Nanobody mutations at the surface of a Paenibacillus CarD-like protein

The target was a CarD-like/TRCF RNAP-interacting domain-containing protein from Paenibacillus, or possibly one domain of it. The site was a surface of strands bordered by helical and loop residues, and the binder was a 114-residue nanobody.

Target sequence: MNGIKAGEMVFYPLHGVGLLEEKVTRLYEDKEKDYFKVYFEELKMDIFIPEDSAEQQGIRPLTSQDMLEQSQIHFFEKFCELPLLAFERKKLLDLKLKTGDIFCVTEVIRDLVCAPQYELKLGFQDKLLLEAACKLLKNELMYVLDLSDEKASDILKEMMKKRLKYK

Starting nanobody: QVQLVESGGGLVQAEGSLRLSCLVSGDLSAAKLGGWYRQAPGKQREFVARINSDGETGYADSVRGRFTISKDNSKKTLYLQMGSLQPEDTAVYYCRLLRNPKYWGQGTQVTVSS

Predicted structure:
């Protein structure tokens, strides 16, 4: 969170990309605490995030274009097999998404897309996790690469199609 | 590529008004968020106002009730109407389209004399 200024975009695993509007001080339990006031367009609302827990919650600056490109390369590396038990699989993937790490987000997408290659059938919860991960990555593509919603969606769809053609 | 050109700044007396304009070379109607920011000498850049694609607005506490952000998609222009100006509003004002977070314009100077 160091060096993030008003007007810069941040990534929050719970809500995706948001605009850091200002840092505000509020009283909480009779103590002054600092909060990031972040606007999330998808929610159409401001969220106040405690500064002292923001990094633990996975809040970060947007990924650099270079790191985003590296994560896309990582997407085409050999996938990891997911746990066969649905509960363990959900727990693992939830943890990865909560880290806020762009490489973890791309791994969730990659490993779910590749699961049929070793005959793991995706259930309803897996499809929800895939949709959530794709939405997070799409939003970051939009803001990092200055793309329209449609262009970012097309890039993501093309990446997933290409992945199906690889081992 | 989107280019942003701010204008409308100047010297004004306290309690005065100014209207800032931001001409956008791209499609303003496609932007998810538009915004105004300012930076006073020796201070960090701060948020002033934002407007989303539906026209919903948000303001910094320091300017709420005095400033109004708006946009005109047909003119590709983002506006900031500033009223009841005070010396502490003195700053370089920047507009920004949030589809393009790497670009800041050169800004327009607003100076409020006491």
């Amino acid at each position: 969170m160091n060096g993030i200024k008003a007007g810069e975009m941040v990534f929050y695993p719970l809500h995706g990309v948001g605009l850091l509007e200002e840092k505000v001080t509020r009283l909480y339990e009779d103590k002054e605490k600092d909060y990031f006031k972040v606007y999330f367009e998808e929610l159409k609302m401001d969220i106040f995030i405690p500064e002292d827990s923001a990094e633990q919650q996975g809040i970060r600056p947007l990924t650099s274009q270079d790191m985003l490109e590296q994560s896309q390369i990582h997407f085409f590396e050999k996938f990891c097999e997911l746990p066969l038990l649905a509960f363990e699989r959900k727990k693992l993937l939830d943890l990865k998404l909560k880290t806020g790490d762009i490489f973890c987000v791309t791994e969730v997408i990659r490993d779910l897309v590749c699961a049929p290659q070793y005959e793991l059938k995706l259930g309803f919860q897996d499809k929800l996790l895939l949709e959530a991960a794709c939405k997070l990555l799409k939003n970051e593509l939009m803001y990092v690469l200055d793309l329209s919603d449609e262009k970012a969606s097309d890039i993501l769809k093309e990446m997933m199609k290409k992945r199906l053609k690889y081992k | 590529q989107v280019q942003l050109v701010e204008s409308g700044g100047g010297l004004v007396q306290a309690e005065g008004s100014l209207r800032l304009s931001c001409l956008v070379s791209g499609d303003l109607s496609a932007a998810k968020l538009g915004g105004w920011y300012r930076q006073a000498p020796g201070k960090q850049r701060e948020f002033v106002a934002r407007i989303n694609s539906d026209g919903e607005t948000g303001y910094a506490d320091s300017v709420r009730g005095r400033f109004t952000i708006s946009k005109d998609n047909s003119k590709k222009t983002l506006y900031l109407q500033m009223g009841s100006l005070q010396p502490e509003d003195t700053a370089v004002y920047y507009c920004r389209l949030l589809r393009n977070p790497k670009y800041w314009g050169q800004g327009t100077q607003v100076t409020v004399s006491s």

All structures and binding changes described here were computed predictions, not experimental observations. Numbering is sequential along each chain and follows no antibody scheme.

On the target, M9, L19 and Y39 offered packing surfaces among the charged E21, K37, E41, K44 and D46, alongside a stretch from M142 to L147. The nanobody met this site with its three variable loops (CDRs) and part of its framework. Each trial mutated the parent, meaning the best nanobody up to that point, and was compared with it.

In trial 1, with P101K+K102L in CDR3, the target was predicted to be engaged about as well as by the parent. K101 formed a salt bridge with target D146, and L102 packed against target M9 and L19, where the old residues had made little contact. Binder L33 and L98 both lost target L19, possibly offsetting these gains. Neither mutation was kept.

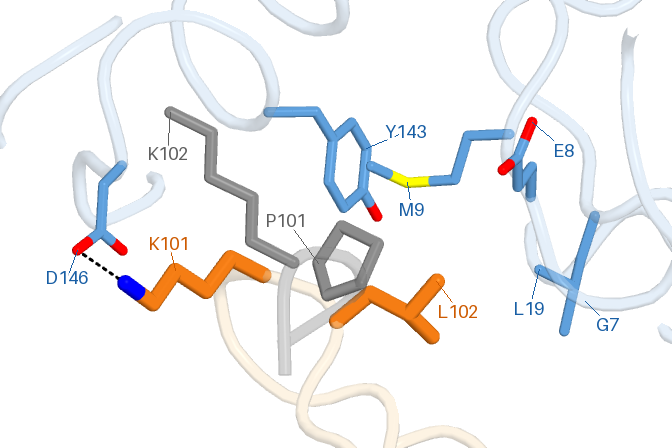
P101K+K102L near target M9, L19 and D146, with the old binder laid onto the new pose, old side chains in gray, new ones in orange and target residues in blue. The close-ups each come from a single predicted structure, whose polar contacts are dashed; only those that persist from model to model count as bonds in the text.

With R50Y+Y59D in CDR2, predicted binding in trial 2 came out far weaker than for the parent. Binder R50 had formed salt bridges with target E21 and D46 and rested against Y39, whereas binder Y59 only grazed the target. The variant could not be placed reliably and was discarded. Losing the arginine's charge pairing was a plausible cause, although an aspartate near target E22 may also have hurt.

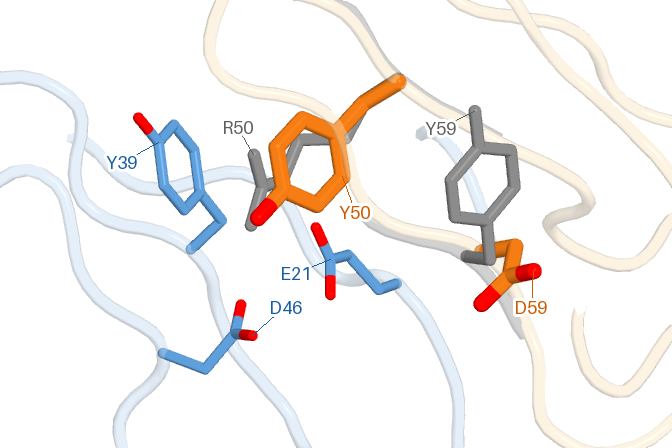
R50Y+Y59D laid onto the parent's pose, beside target E21, Y39 and D46.

Trial 3 introduced D54Q+K102V, and predicted binding remained essentially unchanged. In CDR2, Q54 gave up the aspartate's salt bridge with target K44, while CDR3 position 102 made no lasting contact before or after. That salt bridge thus appeared dispensable in this setting. The parent was retained.

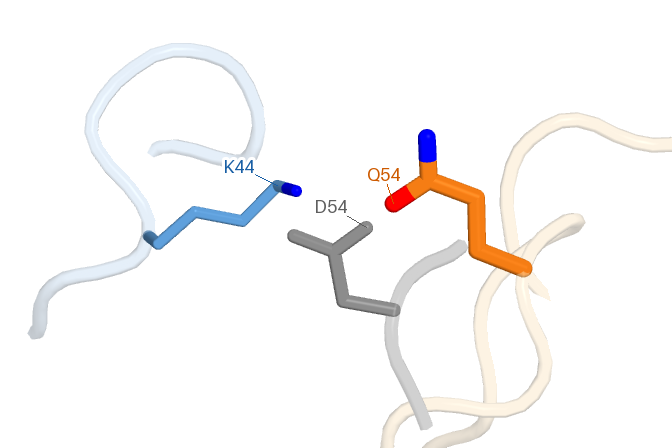
D54Q beside target K44.

In trial 4, R50M+E56V in CDR2 rendered the modelled binder far less adherent to the target and was dropped. E56 had only brushed target Y39 and K44, so suspicion fell on position 50, where methionine offered a long chain but no charge for target E21 and D46. No dependable pose emerged to confirm this.

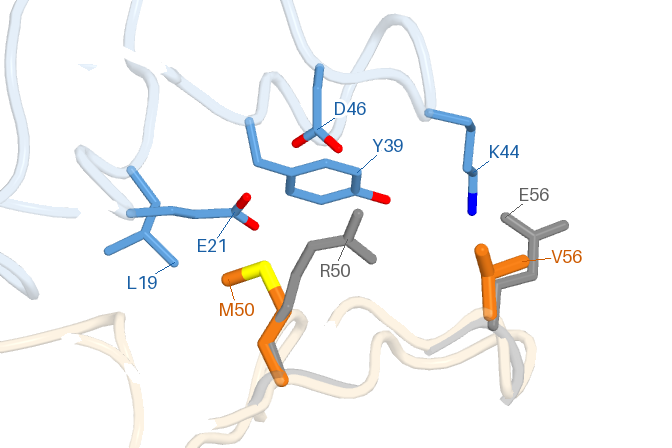
R50M+E56V laid onto the parent's pose, near target E21, Y39, K44 and D46.

With L33F+R50H in trial 5, the target was predicted to be engaged far worse than by the parent, which stayed. L33 in CDR1 had lain against target L19 and Y39, and phenylalanine might have crowded them. Histidine, short and mostly neutral, probably could not reproduce the salt bridges of R50. The new contacts were too uncertain to describe.

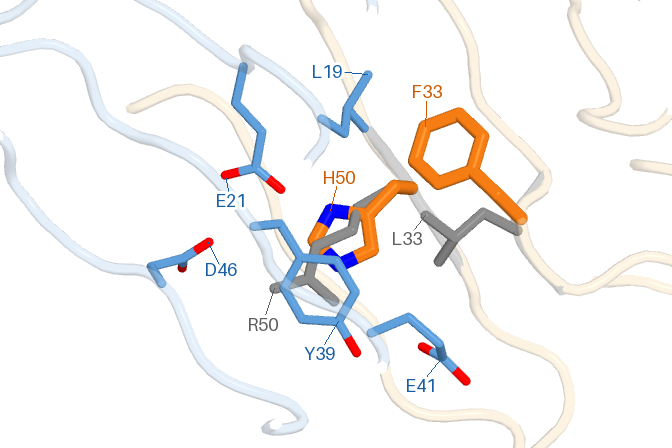
L33F+R50H laid onto the parent's pose, among target L19, E21, Y39 and D46.

With K32R+P101L, computed binding in trial 6 came out about equal to the parent's. In CDR1, R32 kept the lysine's contact with target M142 and added Y143, but lost the packing on E41 and the salt bridge with D149. In CDR3, L101 settled against target M9, which proline had scarcely reached. These exchanges seemed to balance and were not adopted.

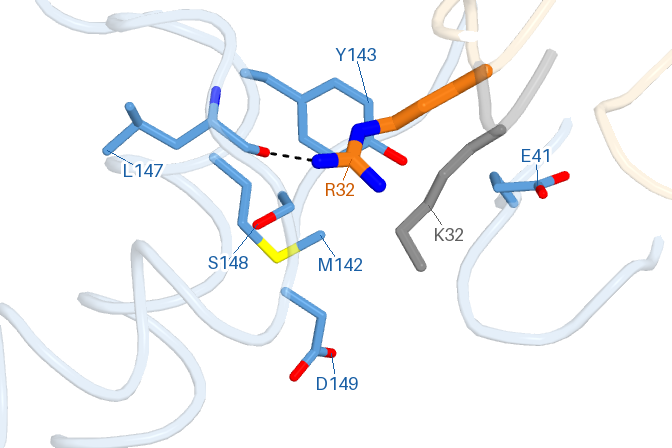
K32R near target E41, M142, Y143 and D149.

Trial 7 introduced L33V+G58S, and predicted binding improved. The smaller V33 in CDR1 kept target Y39 and exchanged L19 for E41. In CDR2, S58 hydrogen-bonded to target K37, where glycine had made no persistent contact. Framework R45 gained a hydrogen bond to the target A6 backbone and a salt bridge with E8, while binder D61 and R64 no longer lay near like charges. This suggested a better overall seating, attributable to neither mutation alone. Both were carried forward.

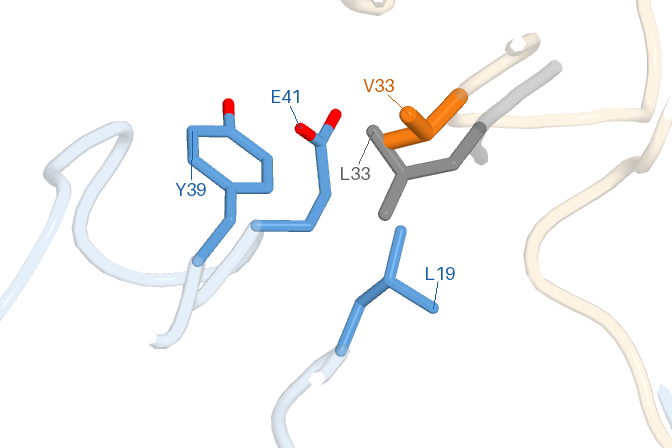
L33V beside target L19, Y39 and E41.

In trial 8, R96T+P101K in CDR3 made the modelled binder hold the target more tightly and became the new parent. T96 relinquished the arginine's contacts with target G7, but K101, unlike the proline, packed against target D146 and hydrogen-bonded to it through its own backbone. Neighbouring binder N100 gained hydrogen bonds to target D146 and L147. Since P101K had brought no net gain in trial 1, any benefit from it probably depended on the accompanying residues.

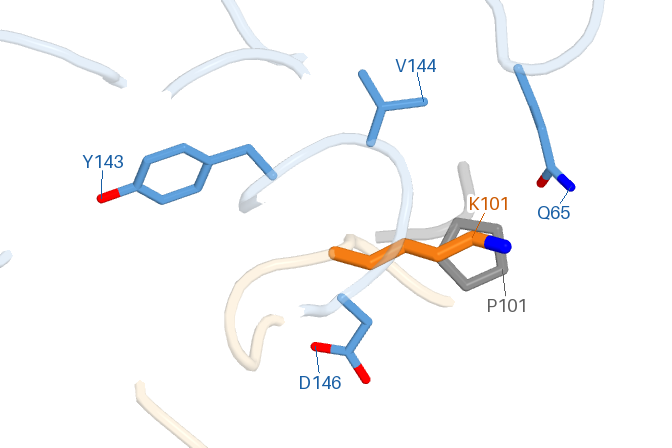
P101K near target Y143, V144 and D146, with the old binder laid onto the new pose.

With K32H+E56Y in trial 9, the target was predicted to be engaged about as well as by the parent. K32 in CDR1, which by then lay against target E41 and paired with E42, lost both contacts on becoming histidine. Y56 in CDR2 found no stable partner. The lysine's salt bridge apparently contributed little, and the parent stood.

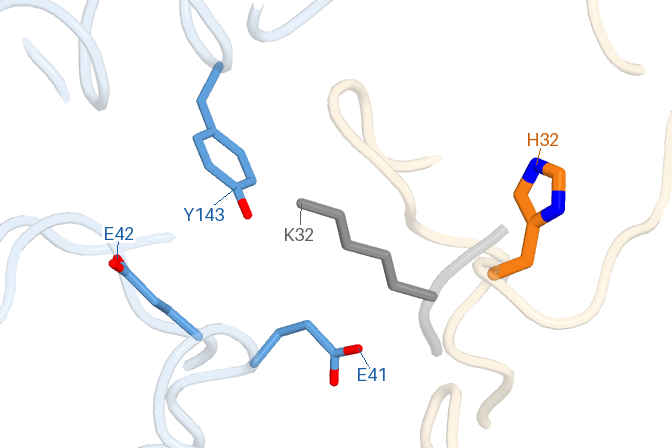
K32H near target E41, E42 and Y143.

With S53A+N100Y, predicted binding in trial 10 came out level with the parent's. Removing the CDR2 serine's hydroxyl cost hydrogen bonds to target E41 and K44. In CDR3, Y100 spread across target M142, Y143 and L147, keeping its backbone hydrogen bond to D146 but losing the bond to L147. Broader packing may have compensated for the polar losses. The pair was not kept.

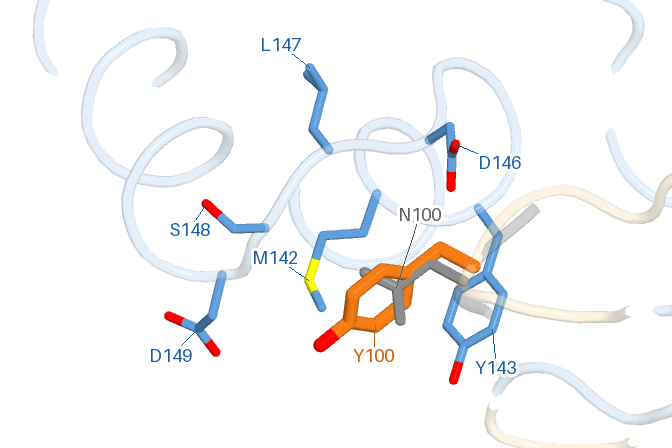
N100Y beside target M142, Y143, D146 and L147.

Trial 11 introduced N100E+K102D in CDR3, and predicted binding deteriorated sharply. In the parent, N100 lay beside target D146, and K102 had come to rest on target G7, M9 and L19. The variant had no trustworthy pose and was rejected. Its added acids may have been repelled by target D146 and E8, and aspartate lacked lysine's long aliphatic stem for packing.

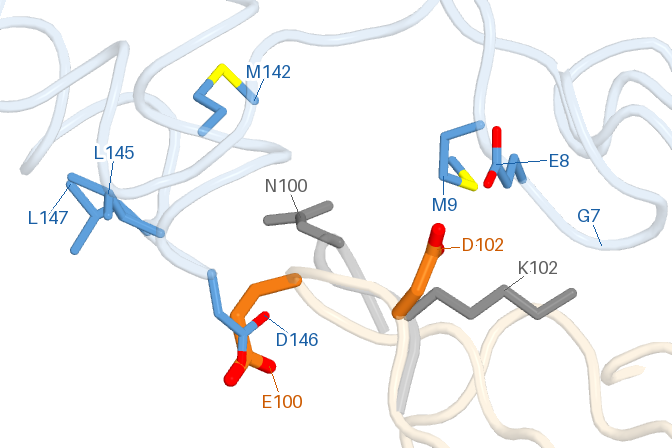
N100E+K102D laid onto the parent's pose, near target G7, E8, M9, D146 and L147.

In trial 12, K32Y+R50G left the modelled binder far less able to hold the target, with no reliable placement, and was set aside. Glycine removed the whole CDR2 side chain that had linked target E21, D46 and Y39. Because binder K32 had already been replaced without evident cost, even when its contacts with target E41 and E42 vanished, R50G was the likelier cause.

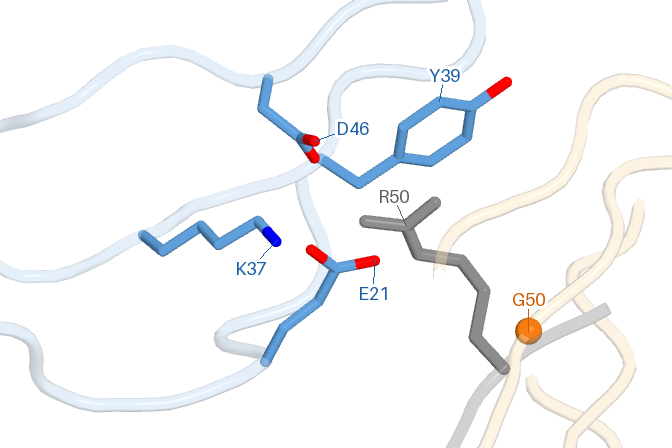
R50G among target E21, K37, Y39 and D46.

With T96R+N100Q in CDR3, the target in trial 13 was predicted to be engaged worse than by the parent, which was retained. R96 recovered its contacts with target G7. Q100 touched target D146 but lacked the asparagine's hydrogen bonds to D146 and L147 and its packing on Y143. The longer amide may have fitted poorly, although the restored arginine could also have been responsible.

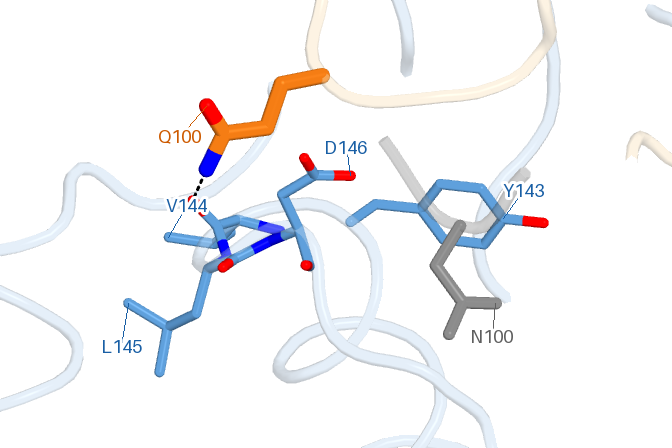
N100Q near target Y143, V144, L145 and D146, with the old binder laid onto the new pose.

With N52G+L98F, computed binding in trial 14 came out far weaker. N52 in CDR2 had hydrogen-bonded to target Y39 and packed against Y39 and K44, whereas glycine made only glancing contact. F98 in CDR3 kept target M9 and added Y143. A loosened hold on Y39 could explain the decline, but so might disturbance of CDR3 by the larger ring. Neither mutation was carried forward.

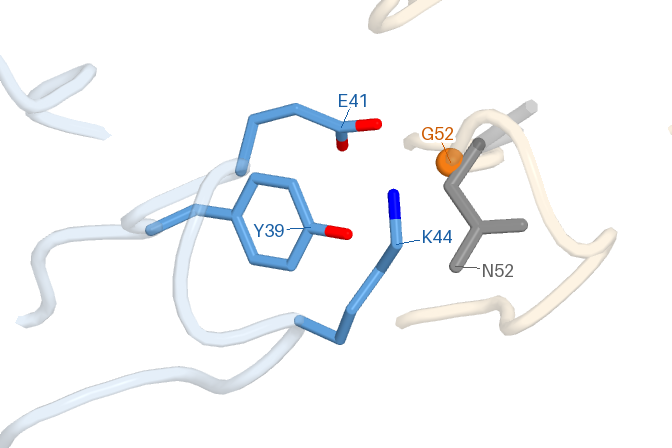
N52G beside target Y39, E41 and K44.

Trial 15 introduced R99Y+Y103F in CDR3, and predicted binding improved, so both were adopted. R99 had formed a salt bridge and Y103 a hydrogen bond with target D146, yet their replacements hardly met the target. Elsewhere, binder F47 gained packing on target K37, binder N100 on target D146, and binder K101 bonded to the target V144 backbone, while other CDR3 hydrogen bonds disappeared. The contacts did not clearly explain the gain.

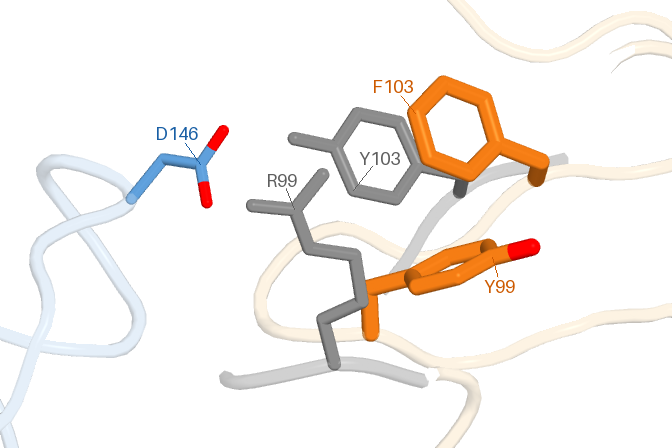
R99Y+Y103F near target D146.

In trial 16, V33F+N100Q rendered the modelled binder far less adherent and was discarded. F33 in CDR1 added target M9 and L19 to the valine's contacts with Y39 and E41. Q100 in CDR3 lost target M142, Y143 and the hydrogen bond to the L147 backbone. The ring may have shifted the interface despite touching more of it, but its effect could not be separated from the glutamine's.

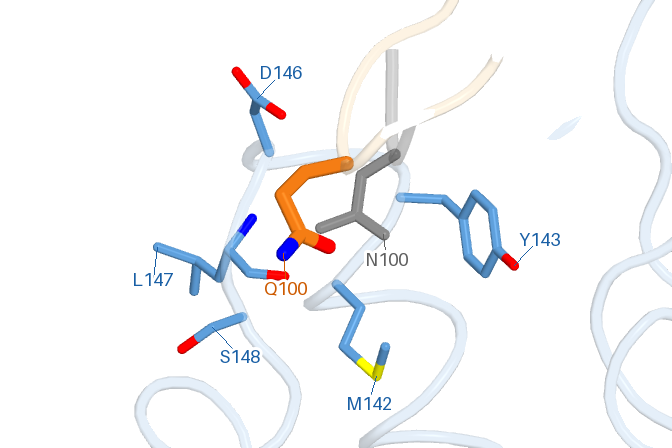
N100Q beside target M142, Y143, D146 and L147.

With D54W+Y99A in trial 17, the target was predicted to be engaged worse than by the parent, which stayed. W54 in CDR2 leaned on target K44, which the aspartate had only skimmed, and CDR3 position 99 remained marginal to target Y143. Binder V33, F47 and R50 lost packing on target E41, K37 and E21, respectively, suggesting that the local gain came at the expense of the wider fit.

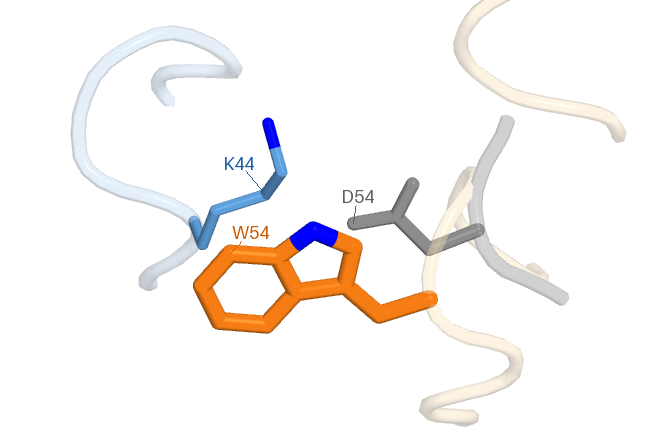
D54W beside target K44.

The best design overall came from trial 15. It carried L33V+G58S+R96T+R99Y+P101K+Y103F, had a confidently modelled interface, and was predicted to bind far better than the starting nanobody.

Final sequence: QVQLVESGGGLVQAEGSLRLSCLVSGDLSAAKVGGWYRQAPGKQREFVARINSDGETSYADSVRGRFTISKDNSKKTLYLQMGSLQPEDTAVYYCTLLYNKKFWGQGTQVTVSS

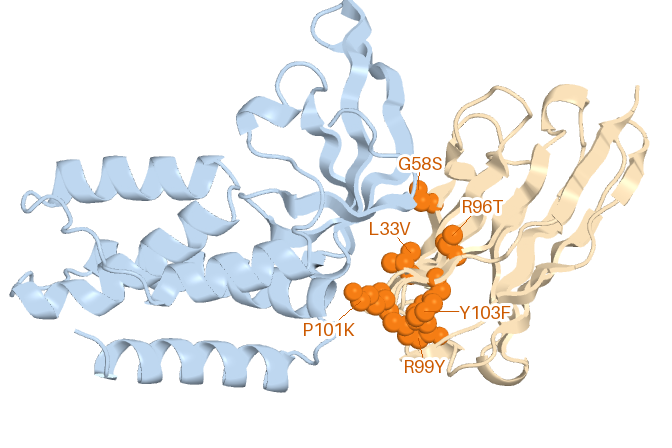
The whole final complex, with the target in pale blue, the binder in pale orange and side chains that differ from the start as orange spheres.

The predictions most consistently favored arginine at binder position 50, where it paired with target E21 and D46 and lay against Y39. Every variant lacking it fared far worse, although each carried a second mutation. Nearby, they favored a compact valine at binder position 33 and a hydrogen-bonding asparagine at 52, both against target Y39. In CDR3, the preferred design placed L98 on target M9, N100 and K101 along target M142 to L147, and K102 on target G7 and L19, with uncharged residues at 96, 99 and 103. Framework Y37, R45 and W104 covered target K5 to E8, and framework F47 covered target E21, E22 and K37. Binder position 32 was comparatively tolerant.

With the caveat that all mutations came in pairs, the predictions argued against phenylalanine at binder position 33, glutamine at 100, acids at 100 and 102 together, and the combinations N52G+L98F and D54W+Y99A. They favored matched charges and a close overall fit over added bulk that merely touched more of the target.